Researcher: This site sets acidic side chains beside hydrophobic strands, so a binder has to accommodate both charge and nonpolar surface. The target is an outer membrane lipoprotein-sorting protein from Bacteroidota, and the design is a 94-residue minibinder.

Target: MKIARIAIALLISTTAAFAQPTNKQAKQLLADASAKLKSYSTIYIGFDYSFVNEKAGVTQNEKGTIAIKGDDYHFNFMGIEQIRSGSKLYTILKEDEEVQITEYVEGEDQGLTPSSILNLYQDGYSYKMGLPGKDDGVKIQKVMLKPIASEEIKEIEIGIEKETKKVAYIKQTGTNGTVTTFNITTFEPNKKLPANHFKFVKSDYPGYYIAD

Starting binder: EKKFTAKDIERFLAQVRKLIKKVRKAIAEAKDNGNDEAAEELKKLLKELRKMLIKIKFNGPSLDDEEIEKIIKEFEELKEFVEEVIEKIEKFNE

The predicted pose of the binder on its target:
Amino acid sequence: MKIARIAIALLISTTAAFAQPTNKQAKQLLADASAKLKSYSTIYIGFDYSFVNEKAGVTQNEKGTIAIKGDDYHFNFMGIEQIRSGSKLYTILKEDEEVQITEYVEGEDQGLTPSSILNLYQDGYSYKMGLPGKDDGVKIQKVMLKPIASEEIKEIEIGIEKETKKVAYIKQTGTNGTVTTFNITTFEPNKKLPANHFKFVKSDYPGYYIAD
Amino acid sequence: EKKFTAKDIERFLAQVRKLIKKVRKAIAEAKDNGNDEAAEELKKLLKELRKMLIKIKFNGPSLDDEEIEKIIKEFEELKEFVEEVIEKIEKFNE
């Protein structure tokens, strides 16, 4: 039985059987943003998560962080901590005092990852420049992603600061009218982090059940 | 209208966690009694239960009722398999 992708539905791969027309300017802007992110030795990101289902009267707001160093990352969101260290993925369930150790498999990430943040361009979507806008007084260029074939995603909007190429937010609208938004609140490139920040240090989790 | 409330999800998570703890205890007992076959079966079931727990915790707000119902069905199947293996452990210990 294939395990369903647990990653936040922010970026979903669909079929890529046929290429869809895409705006070259939008594609280049996402490539530029991704290249800028990859140019840093480390990235520390703080974000606000918002989910709204207006029909059901449901709203949820959460905060999270992710630190990225090359392919390694250290992620905290919704009471789950995740460390990628080379080929290993350590999922730390704080409420359960448990650590799950798995092999890292590309495309089976559980939340915001370097792959989902650093690679904003994906197969299975058409891309168009959206309207210019502002976010907290900063000029934003919107990029609109529409899936070629999806029953779940209506569109994804990525807000990119025009002058810096920094991603300001990612907003996903579902076909059922739900809206999921990640707002980047803290962005610290090349931040000096503790030496073991991207390693699982067992002594930091005394009494936890270690599952592999 | 949503069929499953936040409290319903919390109660379900509590059931999943309870089964995880039961399986962890059973793995230790199976290993202690030299029942490596049952221990390995339980480890596979434990992996599935952990994946389910993480899926609900990460995706909870965005899961619709159909997805939740599917997860509940999968949980009840896993629970049945766990109970079968635990029965085998009890008979092995006799």

Modeller: All structures and outcomes here are computed, and none is backed by experiment. Each variant is compared with the parent sequence, the best design so far. Mutations are always in the binder.

Researcher: Should asparagine in place of Leu46 make binding worse?

Modeller: No, it is predicted to bind far better, and it becomes the parent sequence. Leu46, in helix 2, only grazes the target's Tyr209, and asparagine has no lasting contact. Binder Phe58 gains target Met78, while binder Arg50 and Ile54 lose some packing. These contacts do not explain so large a gain.

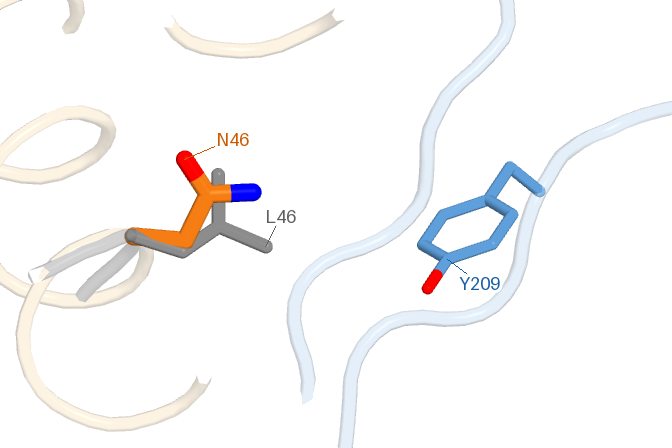
Asparagine (orange) in place of Leu46 (gray), with target Tyr209 (blue). These views use one predicted model apiece and draw its polar contacts as dashes; the text goes by what most predictions agree on, which may be fewer bonds.

Researcher: Does lysine in place of Arg17, with leucines in place of Lys47 and Arg50, reduce affinity?

Modeller: Yes, predicted affinity falls sharply. In helix 1, Arg17 forms salt bridges with the target's Glu95 and Asp96, whereas lysine bridges only to Glu95. Both leucines find packing partners, but position 50 loses its bridge to target Glu98, and the binder shifts. Lost charge pairing is a plausible cause.

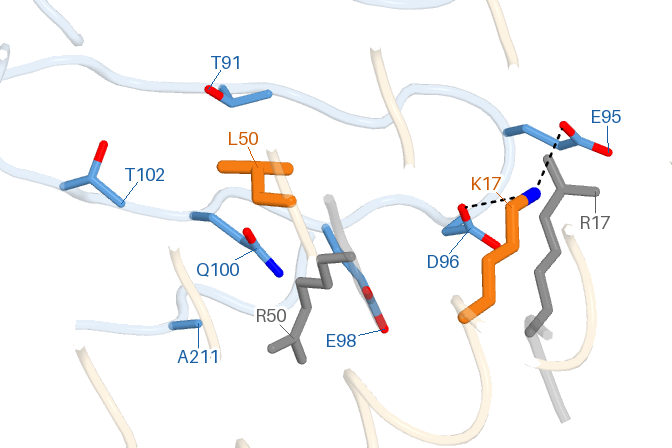
Leucine in place of Arg50 and lysine in place of Arg17, with target Glu95, Asp96 and Glu98.

Researcher: How would binding shift with alanine in place of Lys3, lysine in place of Arg50 and valine in place of Ile54?

Modeller: It is predicted to weaken. Ala3 is peripheral, and Lys50 keeps the bridge to target Glu98. In helix 2, Ile54 lies against the target's Ile80 and Thr91, but the shorter valine reaches only Ile80. That may contribute, though the mutations are not separated here.

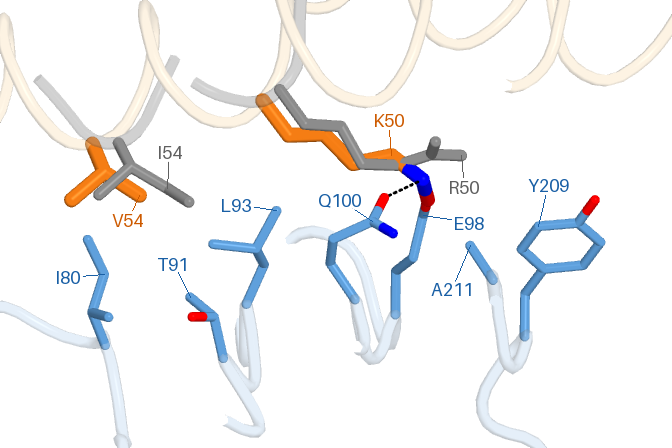
Lysine in place of Arg50 and valine in place of Ile54, with target Ile80, Thr91 and Glu98.

Researcher: Would binding be better or worse with tryptophan in place of Arg50, threonine in place of Ile54 and arginine in place of Lys57?

Modeller: Far worse, by prediction, and the binder cannot be placed reliably. Tryptophan cannot supply the charge that meets target Glu98, and threonine brings a hydroxyl toward target Ile80. Arginine preserves the charge facing target Glu95 but changes its shape. Any of these could matter.

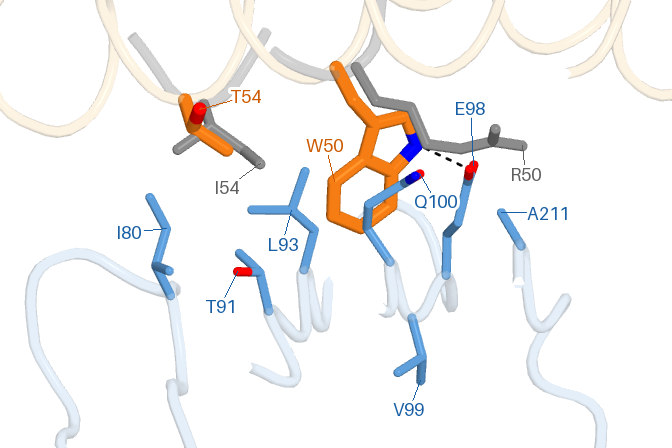
Tryptophan in place of Arg50 and threonine in place of Ile54, with target Ile80, Thr91 and Glu98.

Researcher: Should phenylalanine in place of Ser62 bind worse than the parent sequence?

Modeller: Yes, the prediction is much worse. This loop serine rests against the target's Phe51 and makes a backbone hydrogen bond to its Arg5. Phenylalanine adds contact with target Tyr49 and Gln60 but loses that bond. The ring may be too bulky for this spot.

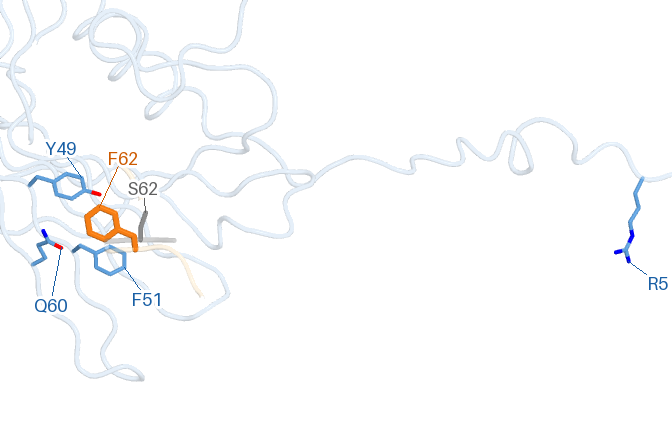
Phenylalanine in place of Ser62, with target Arg5, Tyr49, Phe51 and Gln60.

Researcher: Does affinity drop with methionine in place of Arg24, threonine in place of Lys47 and glutamine in place of Phe58?

Modeller: Yes, computed affinity drops steeply, and no dependable arrangement emerges. In the parent sequence, Arg24 in helix 1 pairs with target Glu98, while Phe58 in helix 2 nestles among the target's Phe75, Phe77, Met78 and Ile80. Giving up both may be too costly.

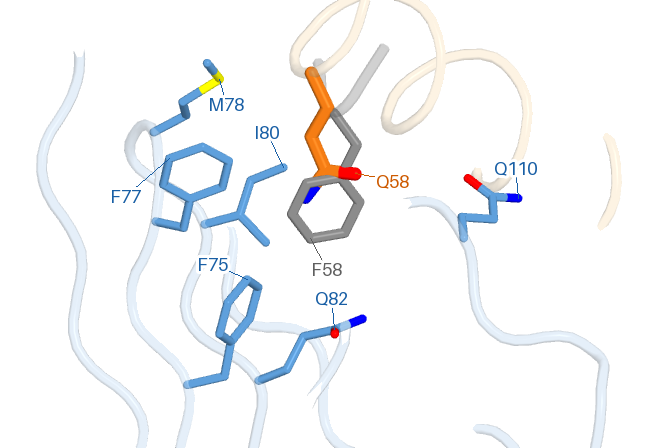
Glutamine in place of Phe58, with target Phe75, Phe77, Met78 and Ile80.

Researcher: How would binding respond to valine in place of Pro61 and serine in place of Asp64?

Modeller: It is expected to strengthen, and both loop mutations carry forward. Valine keeps proline's contact with target Gln60 and adds target Val58, a suitable nonpolar partner. Ser64 loses a faint contact with target Arg5. The added packing may explain the gain, but neither mutation is tested alone.

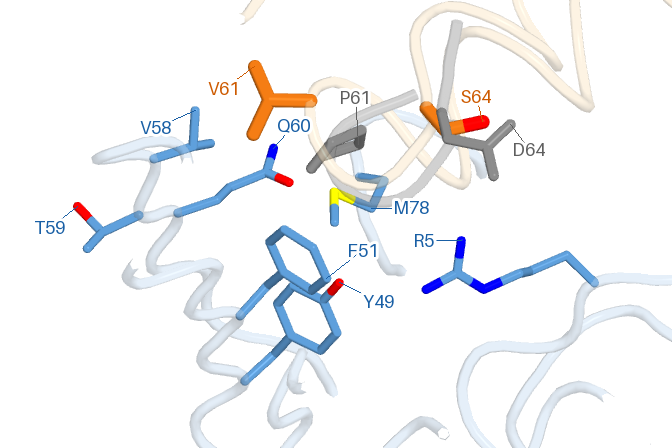
Valine in place of Pro61 and serine in place of Asp64, with target Arg5, Val58 and Gln60.

Researcher: Is binding better or worse with methionine in place of Arg24 and proline in place of Glu74?

Modeller: Much worse, as modelled. Methionine still lies against target Tyr209 but cannot form the salt bridge to target Glu98. Proline loses a contact with target Met1 and may also distort helix 3, so the cause could be shared.

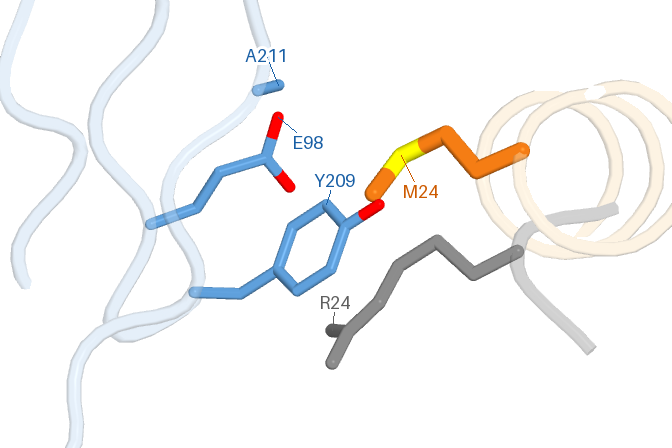
Methionine in place of Arg24, with target Glu98 and Tyr209.

Researcher: Should valine in place of Ile54, by itself, bind worse?

Modeller: Yes, it is predicted to bind worse than the parent sequence. Valine meets the target's Leu93 instead of its Ile80 and Thr91. Both side chains are branched and hydrophobic, so isoleucine's extra carbon probably provides useful reach.

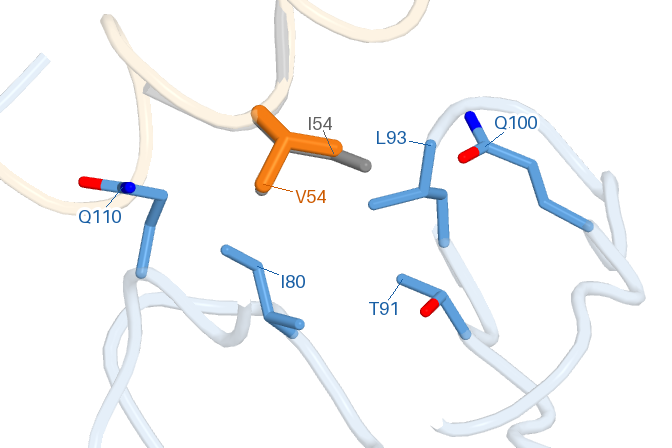
Valine in place of Ile54, with target Ile80, Thr91 and Leu93.

Researcher: Does proline in place of Arg17 reduce affinity?

Modeller: Yes, modelled affinity decreases greatly, leaving the binder's placement uncertain. Proline removes the charge that pairs with the target's Glu95 and Asp96. It also lacks the backbone amide hydrogen that helps hold a helix together.

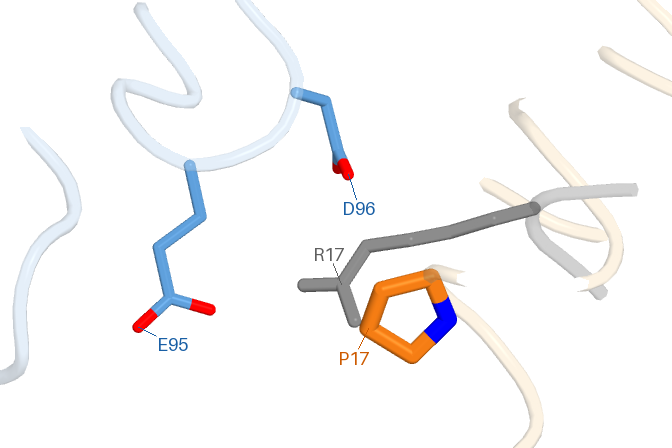
Proline in place of Arg17, with target Glu95 and Asp96.

Researcher: How would binding shift with tryptophan in place of Arg24?

Modeller: The prediction is a large weakening. Like methionine, tryptophan retains contact with target Tyr209 and loses the bridge to target Glu98. This single mutation suggests that packing cannot substitute for positive charge here.

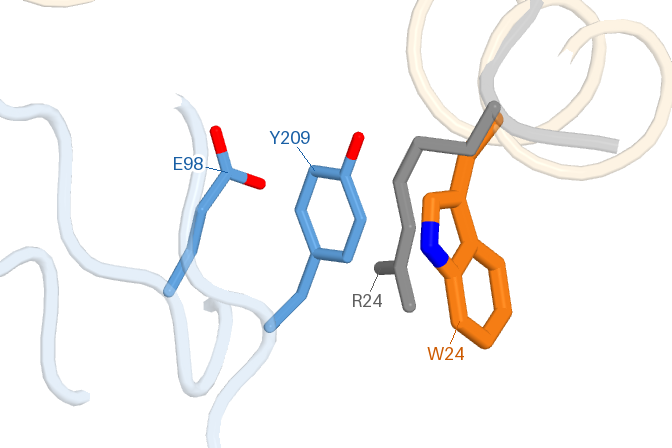
Tryptophan in place of Arg24, with target Glu98 and Tyr209.

Researcher: With threonine in place of Glu48 and alanine in place of Glu67, would the binder hold the target more tightly or less?

Modeller: Neither, predicted binding is similar, so the parent sequence stays. Position 48 in helix 2 has no stable target contact either way, and Glu67 in helix 3 has only a marginal one with target Ile3 to lose.

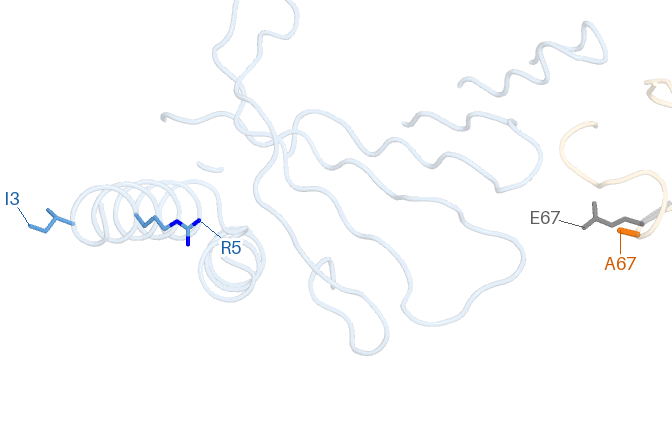
Alanine in place of Glu67, with target Ile3 and Arg5.

Researcher: Should we expect worse binding with methionines in place of Lys2 and Arg24, and glutamate in place of Leu53?

Modeller: Yes, far worse binding is expected, with no trustworthy placement. Lys2 only skims the target, but Arg24's charge is gone again. Leu53, in helix 2, sits near the target's Leu93 and Asp96, where glutamate could add repulsion.

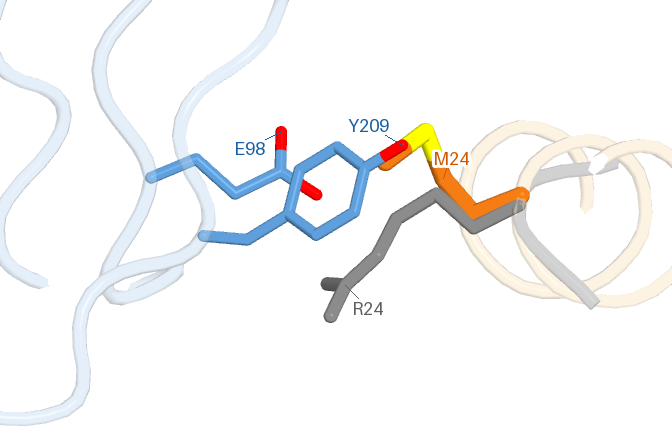
Methionine in place of Arg24, overlaid on the earlier design's pose, with target Glu98 and Tyr209.

Researcher: Does affinity fall with leucine in place of Met52, tyrosine in place of Leu53 and arginine in place of Phe58?

Modeller: No, predicted affinity increases, and all three join the parent sequence. Position 52 stays out of the interface, Tyr53 settles against target Leu93, and Arg58 retains only target Phe75 from phenylalanine's partners. Binder Arg24 and Lys47 gain hydrogen bonds to the target backbone at Asp96 and Ile101, respectively, and binder Asn46 gains one to target Gln100. Binder Lys57 loses its bridge to target Glu95. The new contacts may outweigh the losses, but no single mutation can take credit.

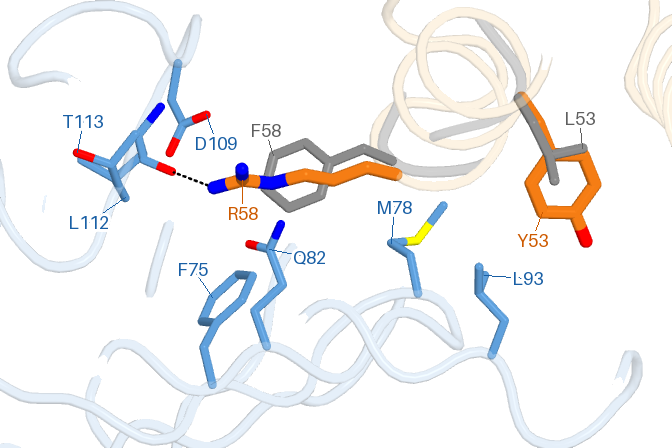
Arginine in place of Phe58 and tyrosine in place of Leu53, with target Phe75 and Leu93.

Researcher: How would binding change with methionine in place of Lys3?

Modeller: It is predicted to hold steady, and the mutation is not kept. Neither side chain at this loop position engages the target consistently.

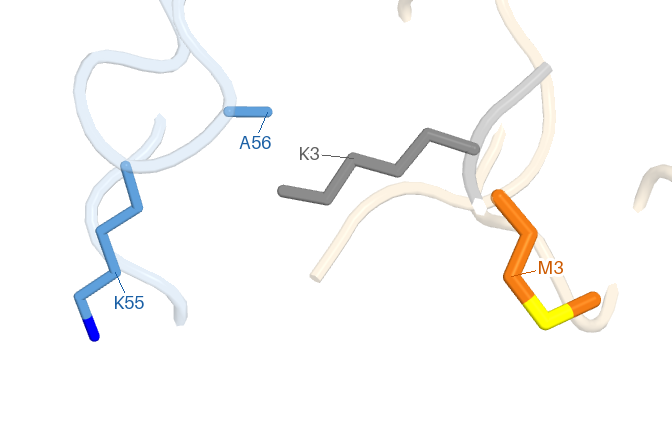
Methionine in place of Lys3, with target Lys55 and Ala56.

Researcher: Would the binder do better or worse with phenylalanine in place of Lys57?

Modeller: Far worse in the prediction, which cannot settle on a complex. This helix 2 lysine lies against target Ile80. Its salt bridge is already absent in the parent sequence, so the trouble may be fitting a rigid ring where a flexible chain sits.

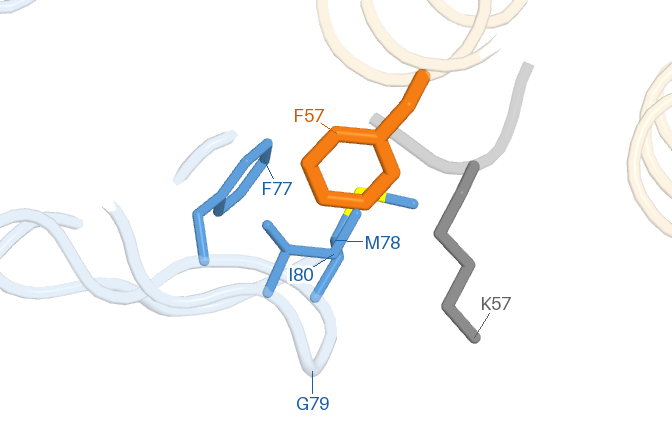
Phenylalanine in place of Lys57, with target Phe77, Met78 and Ile80.

Researcher: Should isoleucine in place of Val61 and alanine in place of Ser62 weaken binding?

Modeller: No, computed binding is about the same, and the parent sequence stands. Isoleucine keeps the target's Val58 and Gln60 and adds its Phe51, which alanine contacts just as serine does. The loop seems to tolerate modest changes in size.

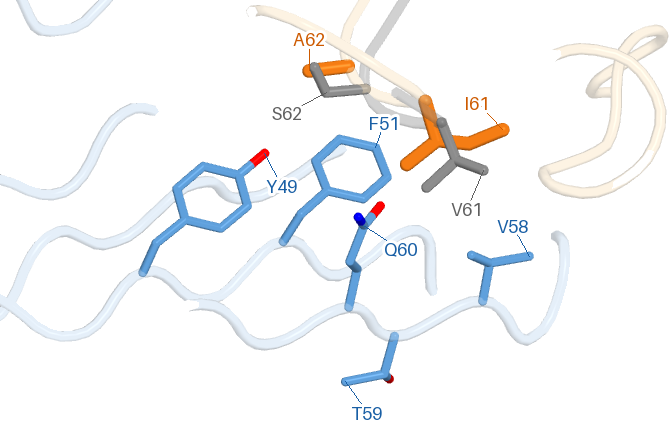
Isoleucine in place of Val61 and alanine in place of Ser62, with target Phe51, Val58 and Gln60.

Researcher: Does serine in place of Asn46, with histidine in place of Arg58, reduce affinity?

Modeller: Yes, predicted affinity decreases. The shorter serine loses the hydrogen bond to target Gln100. Histidine trades the target's Phe75 for its Phe77 and Ile80, bonding to the Phe77 backbone. The bonds to the target backbone at Asp96 and Ile101 also disappear, so a disturbed polar network may be responsible.

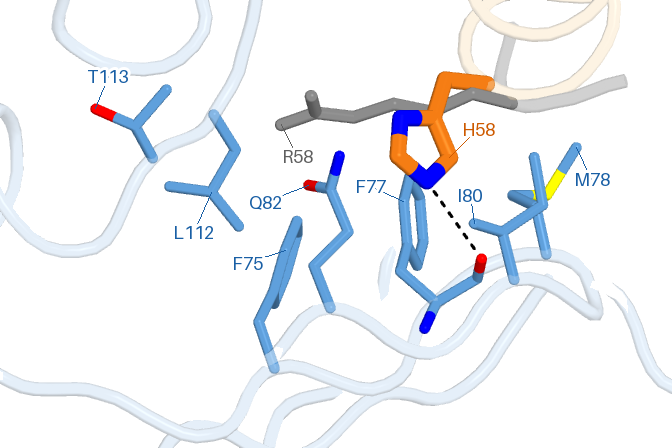
Histidine in place of Arg58, with target Phe75, Phe77 and Ile80.

Researcher: Which design is best overall?

Modeller: The one carrying Asn46, Leu52, Tyr53, Arg58, Val61 and Ser64. It is predicted to bind far better than the starting binder, with a confidently modelled interface.

Final binder: EKKFTAKDIERFLAQVRKLIKKVRKAIAEAKDNGNDEAAEELKKLNKELRKLYIKIKRNGVSLSDEEIEKIIKEFEELKEFVEEVIEKIEKFNE

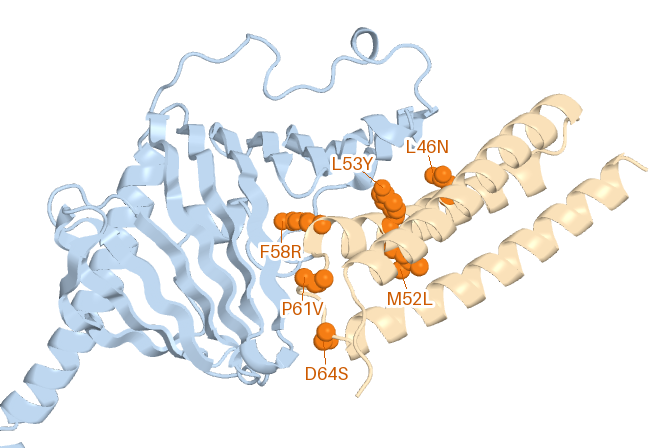
The final complex, with the target pale blue, the binder pale orange and the mutated side chains as orange spheres.

Researcher: What does this target want from a binder?

Modeller: The predictions favor arginines at binder positions 17, 24 and 50, facing the target's acidic Glu95, Asp96 and Glu98. Beside them, they favor isoleucine at 54 and lysine at 57 against target Ile80. In the loop, valine or isoleucine suits 61, and a small serine or alanine suits 62. Asparagine is preferred to leucine at 46, and in the best design it and Lys47 supply hydrogen bonds. Tyr53 against target Leu93 and Arg58 against target Phe75 are supported only as part of a combination.

The predictions argue against removing the charges facing the acidic patch, shortening Ile54, putting proline into the helices, or placing bulky rings at 24, 57 or 62.